# Editing a nanobody against a BrnT family toxin

The target is a BrnT family toxin from Cysteiniphilum.

Target sequence: MFEWDEKKNKQLKQERHISFEQIVTAIENGDLLAIDDNVNHPNQSILRVRIGDYVYSVATEQRNNNLRLITAYADRKQTKRFGGDTNA

Starting nanobody (VHH), numbered sequentially along the chain: QVKLQESGGGLVQPGESLTLSCAVSVRDFSKLLLGWYRQAPGKQREMVASISRRGSTVYLDSVKGRFTVSRDNTKNTVKLQMNSLKPEDTAIYYCNAIEFSGGILEPYWGQGTQVTVSS

Every structure and every effect on binding described here comes from computation, not from experiment.

## Contacts across the three CDRs

What happens with R54Q and G103R? Binder R54, in CDR2, lies against target N29 and G30 and forms a salt bridge with D31. In CDR3, the G103 backbone hydrogen-bonds to target Q62 and L67.

Prediction: The variant is a poorer predicted binder than the starting design, which remains the current lead. No reliable bound arrangement emerges. Losing the charge pair or crowding a glycine site could each be responsible.

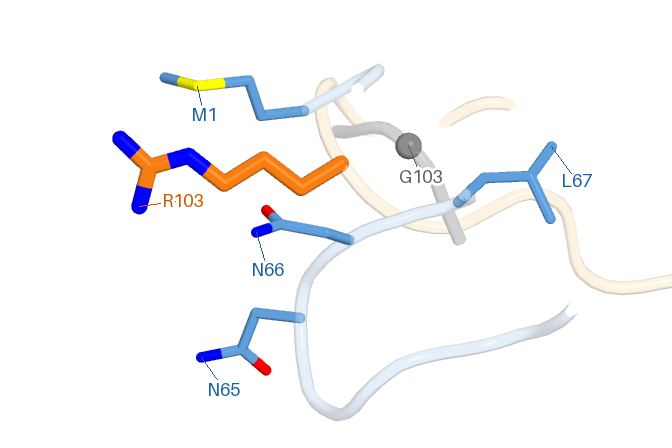
G103R near target M1, N65, N66 and L67, with the old side chain in gray, the new one in orange and target residues in blue. Each close-up shows one of several predicted models, with close polar atoms joined by dashes; the text goes by what most predictions agree on, which may be fewer bonds.

How do L33R and L105K fare? Binder L33, in CDR1, rests on target L32, L33 and A34, while binder L105, in CDR3, meets target I35, L47 and L67.

Prediction: The pair is predicted to diminish binding, and the nanobody's placement becomes uncertain. Both edits put a charge against nonpolar surface, where shedding water is probably costly.

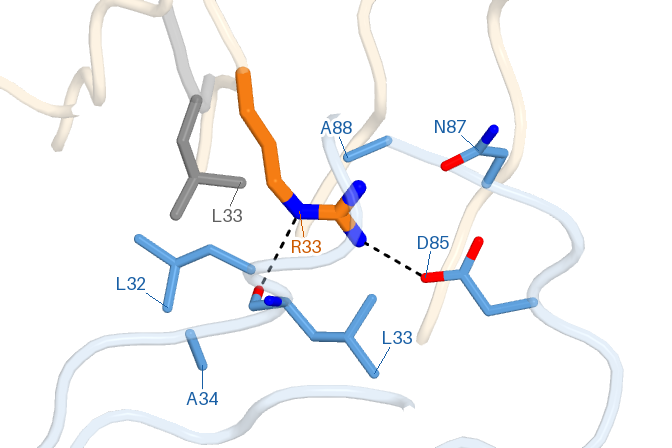
Binder L33R beside target L32, L33 and A34.

What does G102A do in CDR3, where the glycine shares a backbone hydrogen bond with target M1?

Prediction: The edit is predicted to be tolerated, but offers no clear gain and is not kept. Alanine preserves the bond, and binder Y37 gains one to the backbone of target I35. There seems to be room for a methyl group.

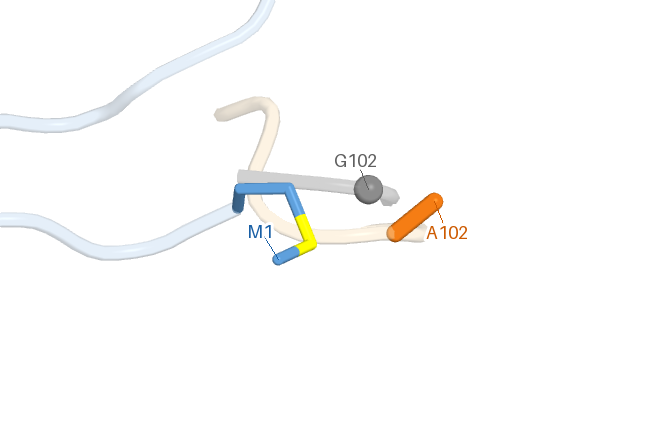
G102A beside target M1.

## Along CDR2

What follows from R53L and S56T? Binder R53 hydrogen-bonds to the backbone of target E28 and leans on G30, while binder S56 only grazes target L33.

Prediction: Predicted binding is about the same, and the current lead stands. L53 keeps the contact with target G30 but not the hydrogen bond, and T56 settles against target L33. Binder R54 and F100 lose their packing with target G30 and L67, respectively. The gains and losses may cancel.

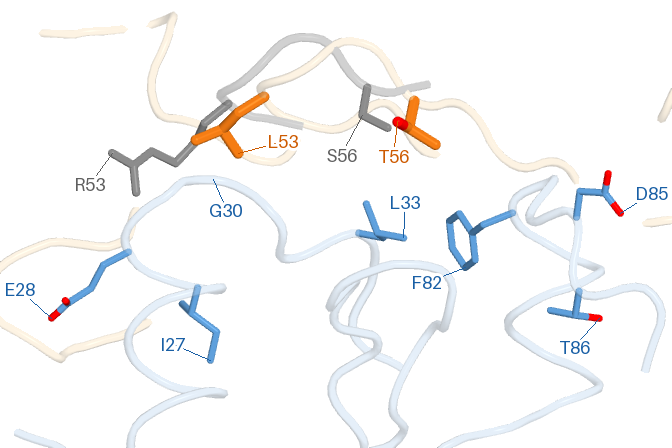
R53L and S56T with target E28, G30 and L33.

What about S50W, at a serine that hydrogen-bonds to the backbone of target L33?

Prediction: This edit is predicted to be damaging and is dropped. The complex cannot be modelled with confidence. Tryptophan removes the bonding hydroxyl and is probably too large to sit so near the target's main chain.

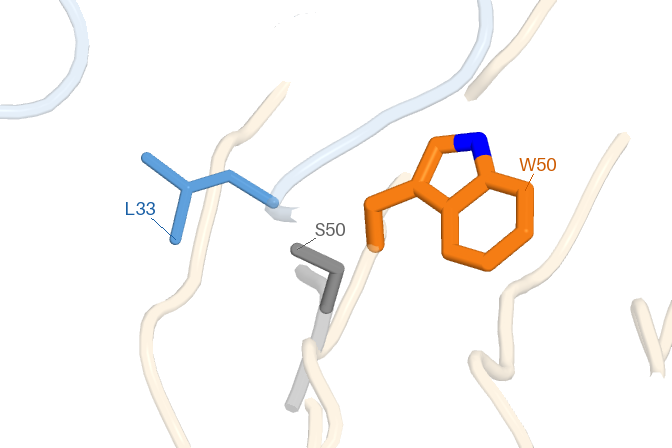
S50W beside target L33.

How does the design respond to S56F and V58P? Binder S56 brushes target L33, and binder V58 sits against target F82.

Prediction: The pair is predicted to be tolerated, and the current lead is unchanged. F56 makes fuller contact with target L33, and P58 still reaches target F82. In this setting, both sites appear to accept different shapes.

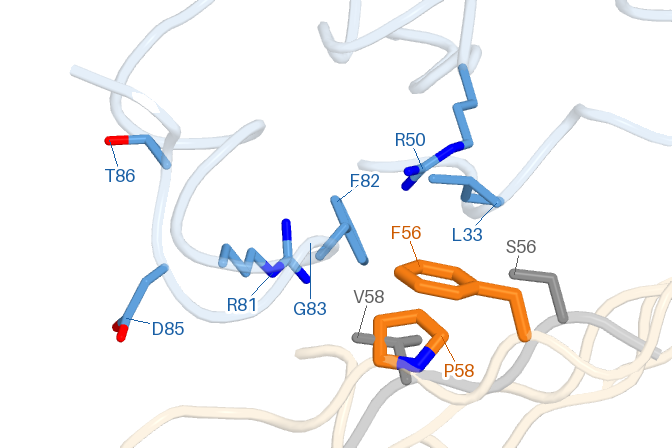
S56F and V58P among target L33, R50, R81 and F82.

And if those same residues, next to target L33 and F82, receive the edits S56K and V58A?

Prediction: Modelled binding hardly moves, so neither edit is kept. A58 still touches target F82, while K56 brings its positive charge near target R50. Binder Y37 gains a hydrogen bond to target I35, binder F100 trades target L67 for E28, and binder R54 slips off target G30. Any charge repulsion seems mild or offset.

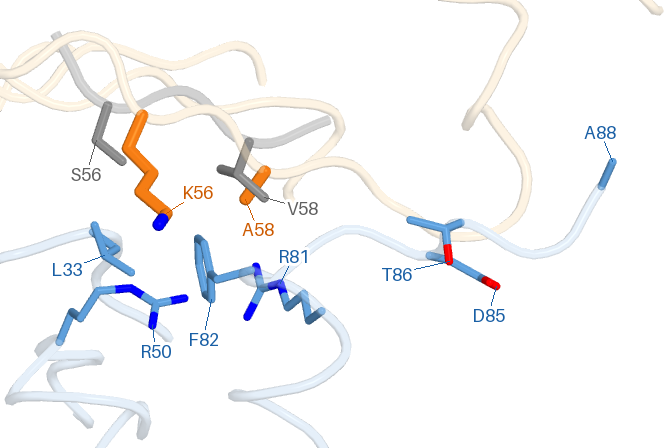
S56K and V58A near target L33, R50 and F82.

What comes of T57H and Y59R, at two binder positions with no lasting target contact?

Prediction: The variant is a comparable predicted binder and is not adopted. H57 lies against target D85, which binder R59 engages through a salt bridge and a backbone hydrogen bond. Binder M47 also meets target A34. However, binder R53 loses its bond to target E28 and binder F100 leaves target L67, perhaps cancelling the benefit.

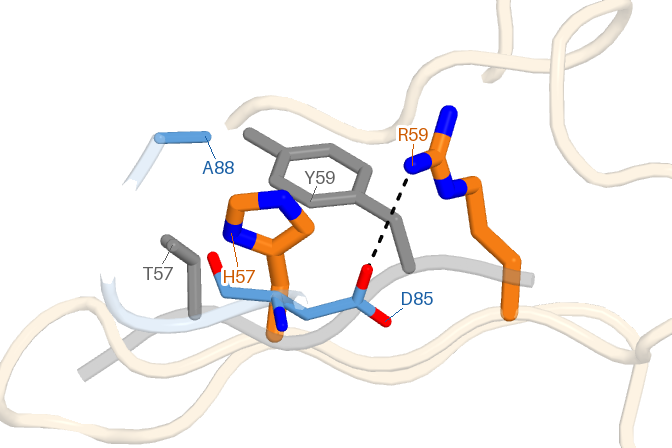
T57H and Y59R with target D85 and A88.

## Binder positions 56 and 58, together with CDR3

What is the effect of S56D and E99R? Binder S56 skims target L33, and E99, in CDR3, has no consistent partner on the target.

Prediction: The pair is predicted to boost binding, and the variant becomes the current lead. D56 rests on target L33 and forms a salt bridge with target R50, while binder R99 finds no regular contact. The salt bridge is a plausible cause, although neither edit is tested alone.

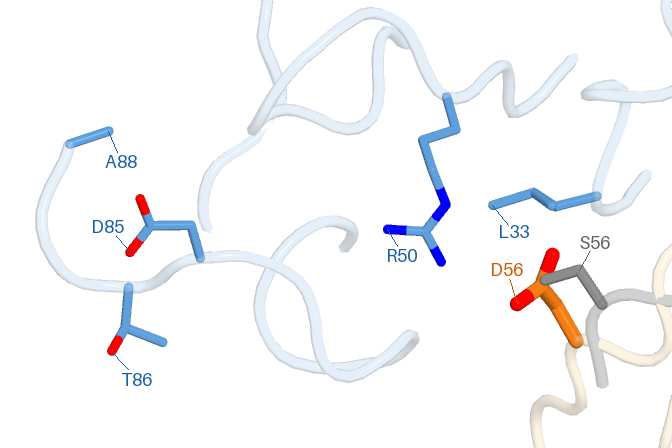
S56D near target L33 and R50.

What does V58L change, given that the valine now touches target R81 and F82?

Prediction: The variant is a far better predicted binder and takes over as the current lead. L58 retains both contacts and also reaches target L33 and R48. Binder T57 and Y59 gain backbone-to-backbone hydrogen bonds with target G83 and R81, respectively, and binder D56 shifts from target L33 to F82. The longer side chain probably fills a hollow that valine, alanine and proline cannot span, helping align the target's C-terminal segment with CDR2.

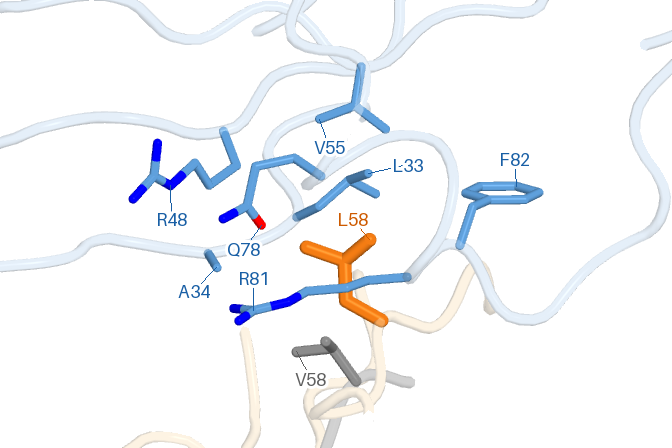
V58L among target L33, R48, R81 and F82.

Where do L58Q and I98L take the design? Binder L58 sits among target L33, R48, R81 and F82, and binder I98 contacts target I35.

Prediction: Together they are predicted to be severely damaging and are discarded. No dependable model of the complex results. A polar amide likely suits the leucine's site poorly, though altered branching at position 98 may also matter.

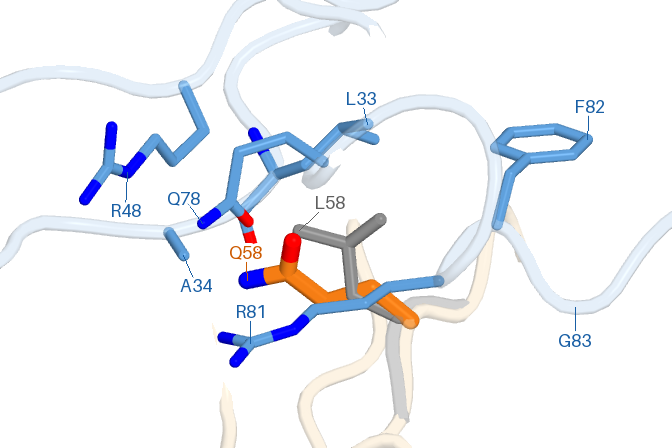
L58Q overlaid on the earlier design's pose, with target L33, R48, R81 and F82.

How do D56G and F100E play out? Binder D56 pairs with target R50 and touches F82, and also lies near the like charge of target D31. Binder F100 rests against target F2 and I27.

Prediction: The combination is predicted to be advantageous, and both edits enter the current lead. G56 only brushes target L33, F82, G84 and D85, and E100 keeps target I27 but not F2. Binder S52 gains a hydrogen bond to target G30 and contact with target L33, while binder R54 regains target N29. Relief of repulsion or a more flexible turn may outweigh the lost salt bridge, but the two edits' shares cannot be separated.

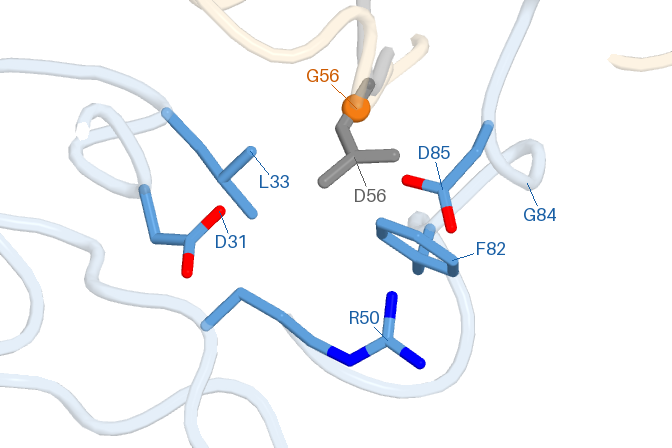
D56G with target D31, L33, R50 and F82.

## The CDR2 turn and the CDR3 contacts at target I35

What happens with S52F, where the serine hydrogen-bonds to the backbone of target G30 and touches target L33?

Prediction: The edit is predicted to diminish binding sharply and is not retained. The nanobody has no well-defined position on the target. The ring cannot replace the hydrogen bond and probably does not fit.

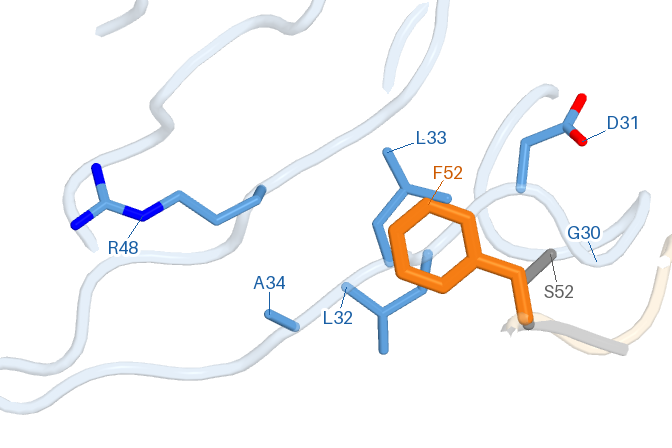
S52F overlaid on the earlier design's pose, near target G30, D31 and L33.

What about G55H with T57W? Binder G55 hydrogen-bonds through its backbone to target T86, and binder T57 bonds to the backbone of target G83 and G84.

Prediction: This is a much poorer predicted binder, so the current lead stays. The H55 backbone bonds to target D85 instead. W57 lies across target F82, G83 and G84 but bonds only to G83. Binder R54 trades target N29 for T86, and binder S52 loses target G30 and L33. Added bulk seems to disturb the close backbone fit.

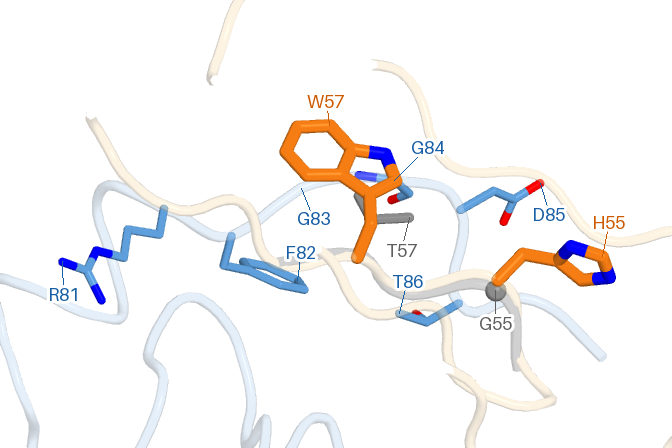
G55H and T57W along target R81 through T86.

What do S52V and I98V bring? Binder S52 engages target G30 and L33, and binder I98 leans on target I35.

Prediction: The pair is predicted to be highly damaging and is set aside. With no trustworthy bound structure, the cause is uncertain. Valine, like phenylalanine, lacks the hydroxyl of S52, and shortening I98 may loosen its nonpolar contact.

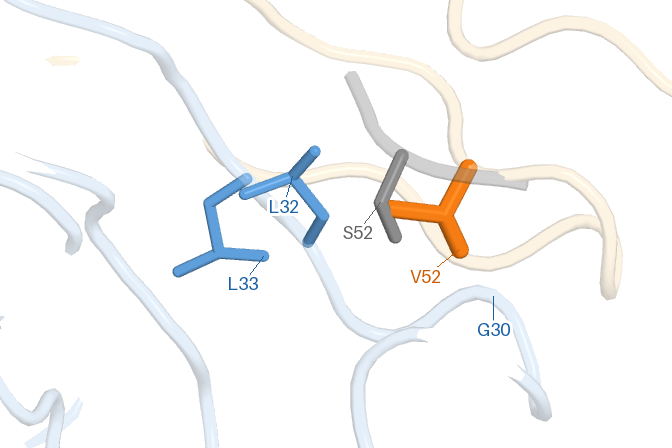
S52V beside target G30, L32 and L33.

How do G56F and L58P fare? Binder G56 makes only glancing contacts, while L58 meets target L33, R48, R81 and F82.

Prediction: They are predicted to diminish binding greatly and are not carried forward. F56 touches target L33, R50 and T86, but P58 keeps only target F82. Binder S52 and R54 lose their hydrogen bonds to target G30, and R54 also leaves target N29. The same two residues are tolerated in the starting design, probably because it has no L58 contacts to lose.

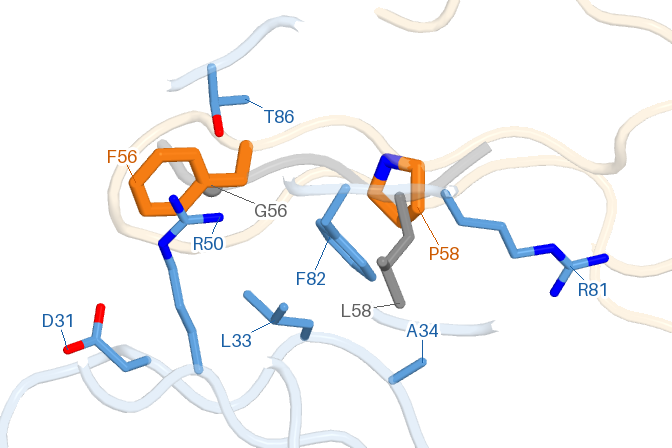
G56F and L58P with target L33, R50, F82 and T86.

What results from I51L and L105E? Binder I51 scarcely reaches target T86, and binder L105 lies on target I35.

Prediction: The variant is a far poorer predicted binder than the current lead, with no convincing bound arrangement. As with L105K, a charge facing nonpolar surface is the likely problem, although both edits at this position come paired with another.

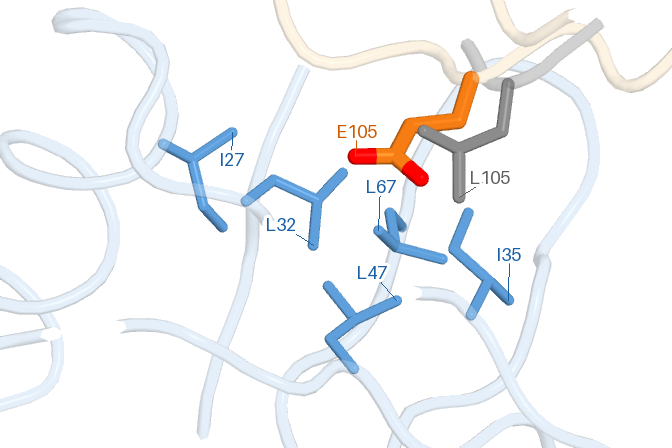
L105E near target I35, L47 and L67.

## The whole interface

The best design carries S56G, V58L, E99R and F100E, and is a far better predicted binder than the starting design, with a confidently modelled interface.

Final sequence: QVKLQESGGGLVQPGESLTLSCAVSVRDFSKLLLGWYRQAPGKQREMVASISRRGGTLYLDSVKGRFTVSRDNTKNTVKLQMNSLKPEDTAIYYCNAIRESGGILEPYWGQGTQVTVSS

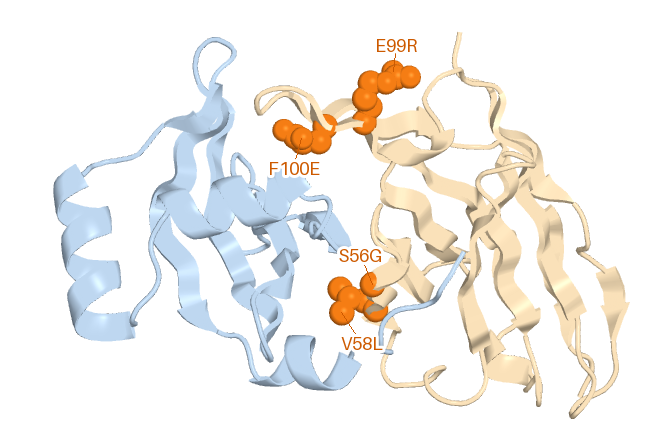
The final complex, with the target in pale blue, the binder in pale orange and side chains that differ from the start as orange spheres.

What does this target want from a binder?

Most clearly, the predictions favor leucine at binder position 58, long enough to join target L33 and R48 to R81 and F82. Around it, binder G55, T57 and Y59 pair with the backbone of the target's C-terminal segment. The binder's framework adds a salt bridge from D61 to target R81 and hydrogen bonds from K64 to target K80 and F82.

They also favor small hydrogen-bonding serines at binder positions 50 and 52. Nonpolar side chains appear to suit binder 33, facing target L32 to A34, and binder 98 and 105, facing target I35, while R54 complements target D31. The evidence for these four positions comes only from paired edits. Binder positions 53, 56, 100 and 102 seem more permissive.

The predictions argue against bulk at binder 50 or 52, enlarging 55 and 57 together, charges at 33 or 105, and a shorter or polar replacement for L58. An added salt bridge does not guarantee better predicted binding, and a close fit along CDR2 appears to matter more.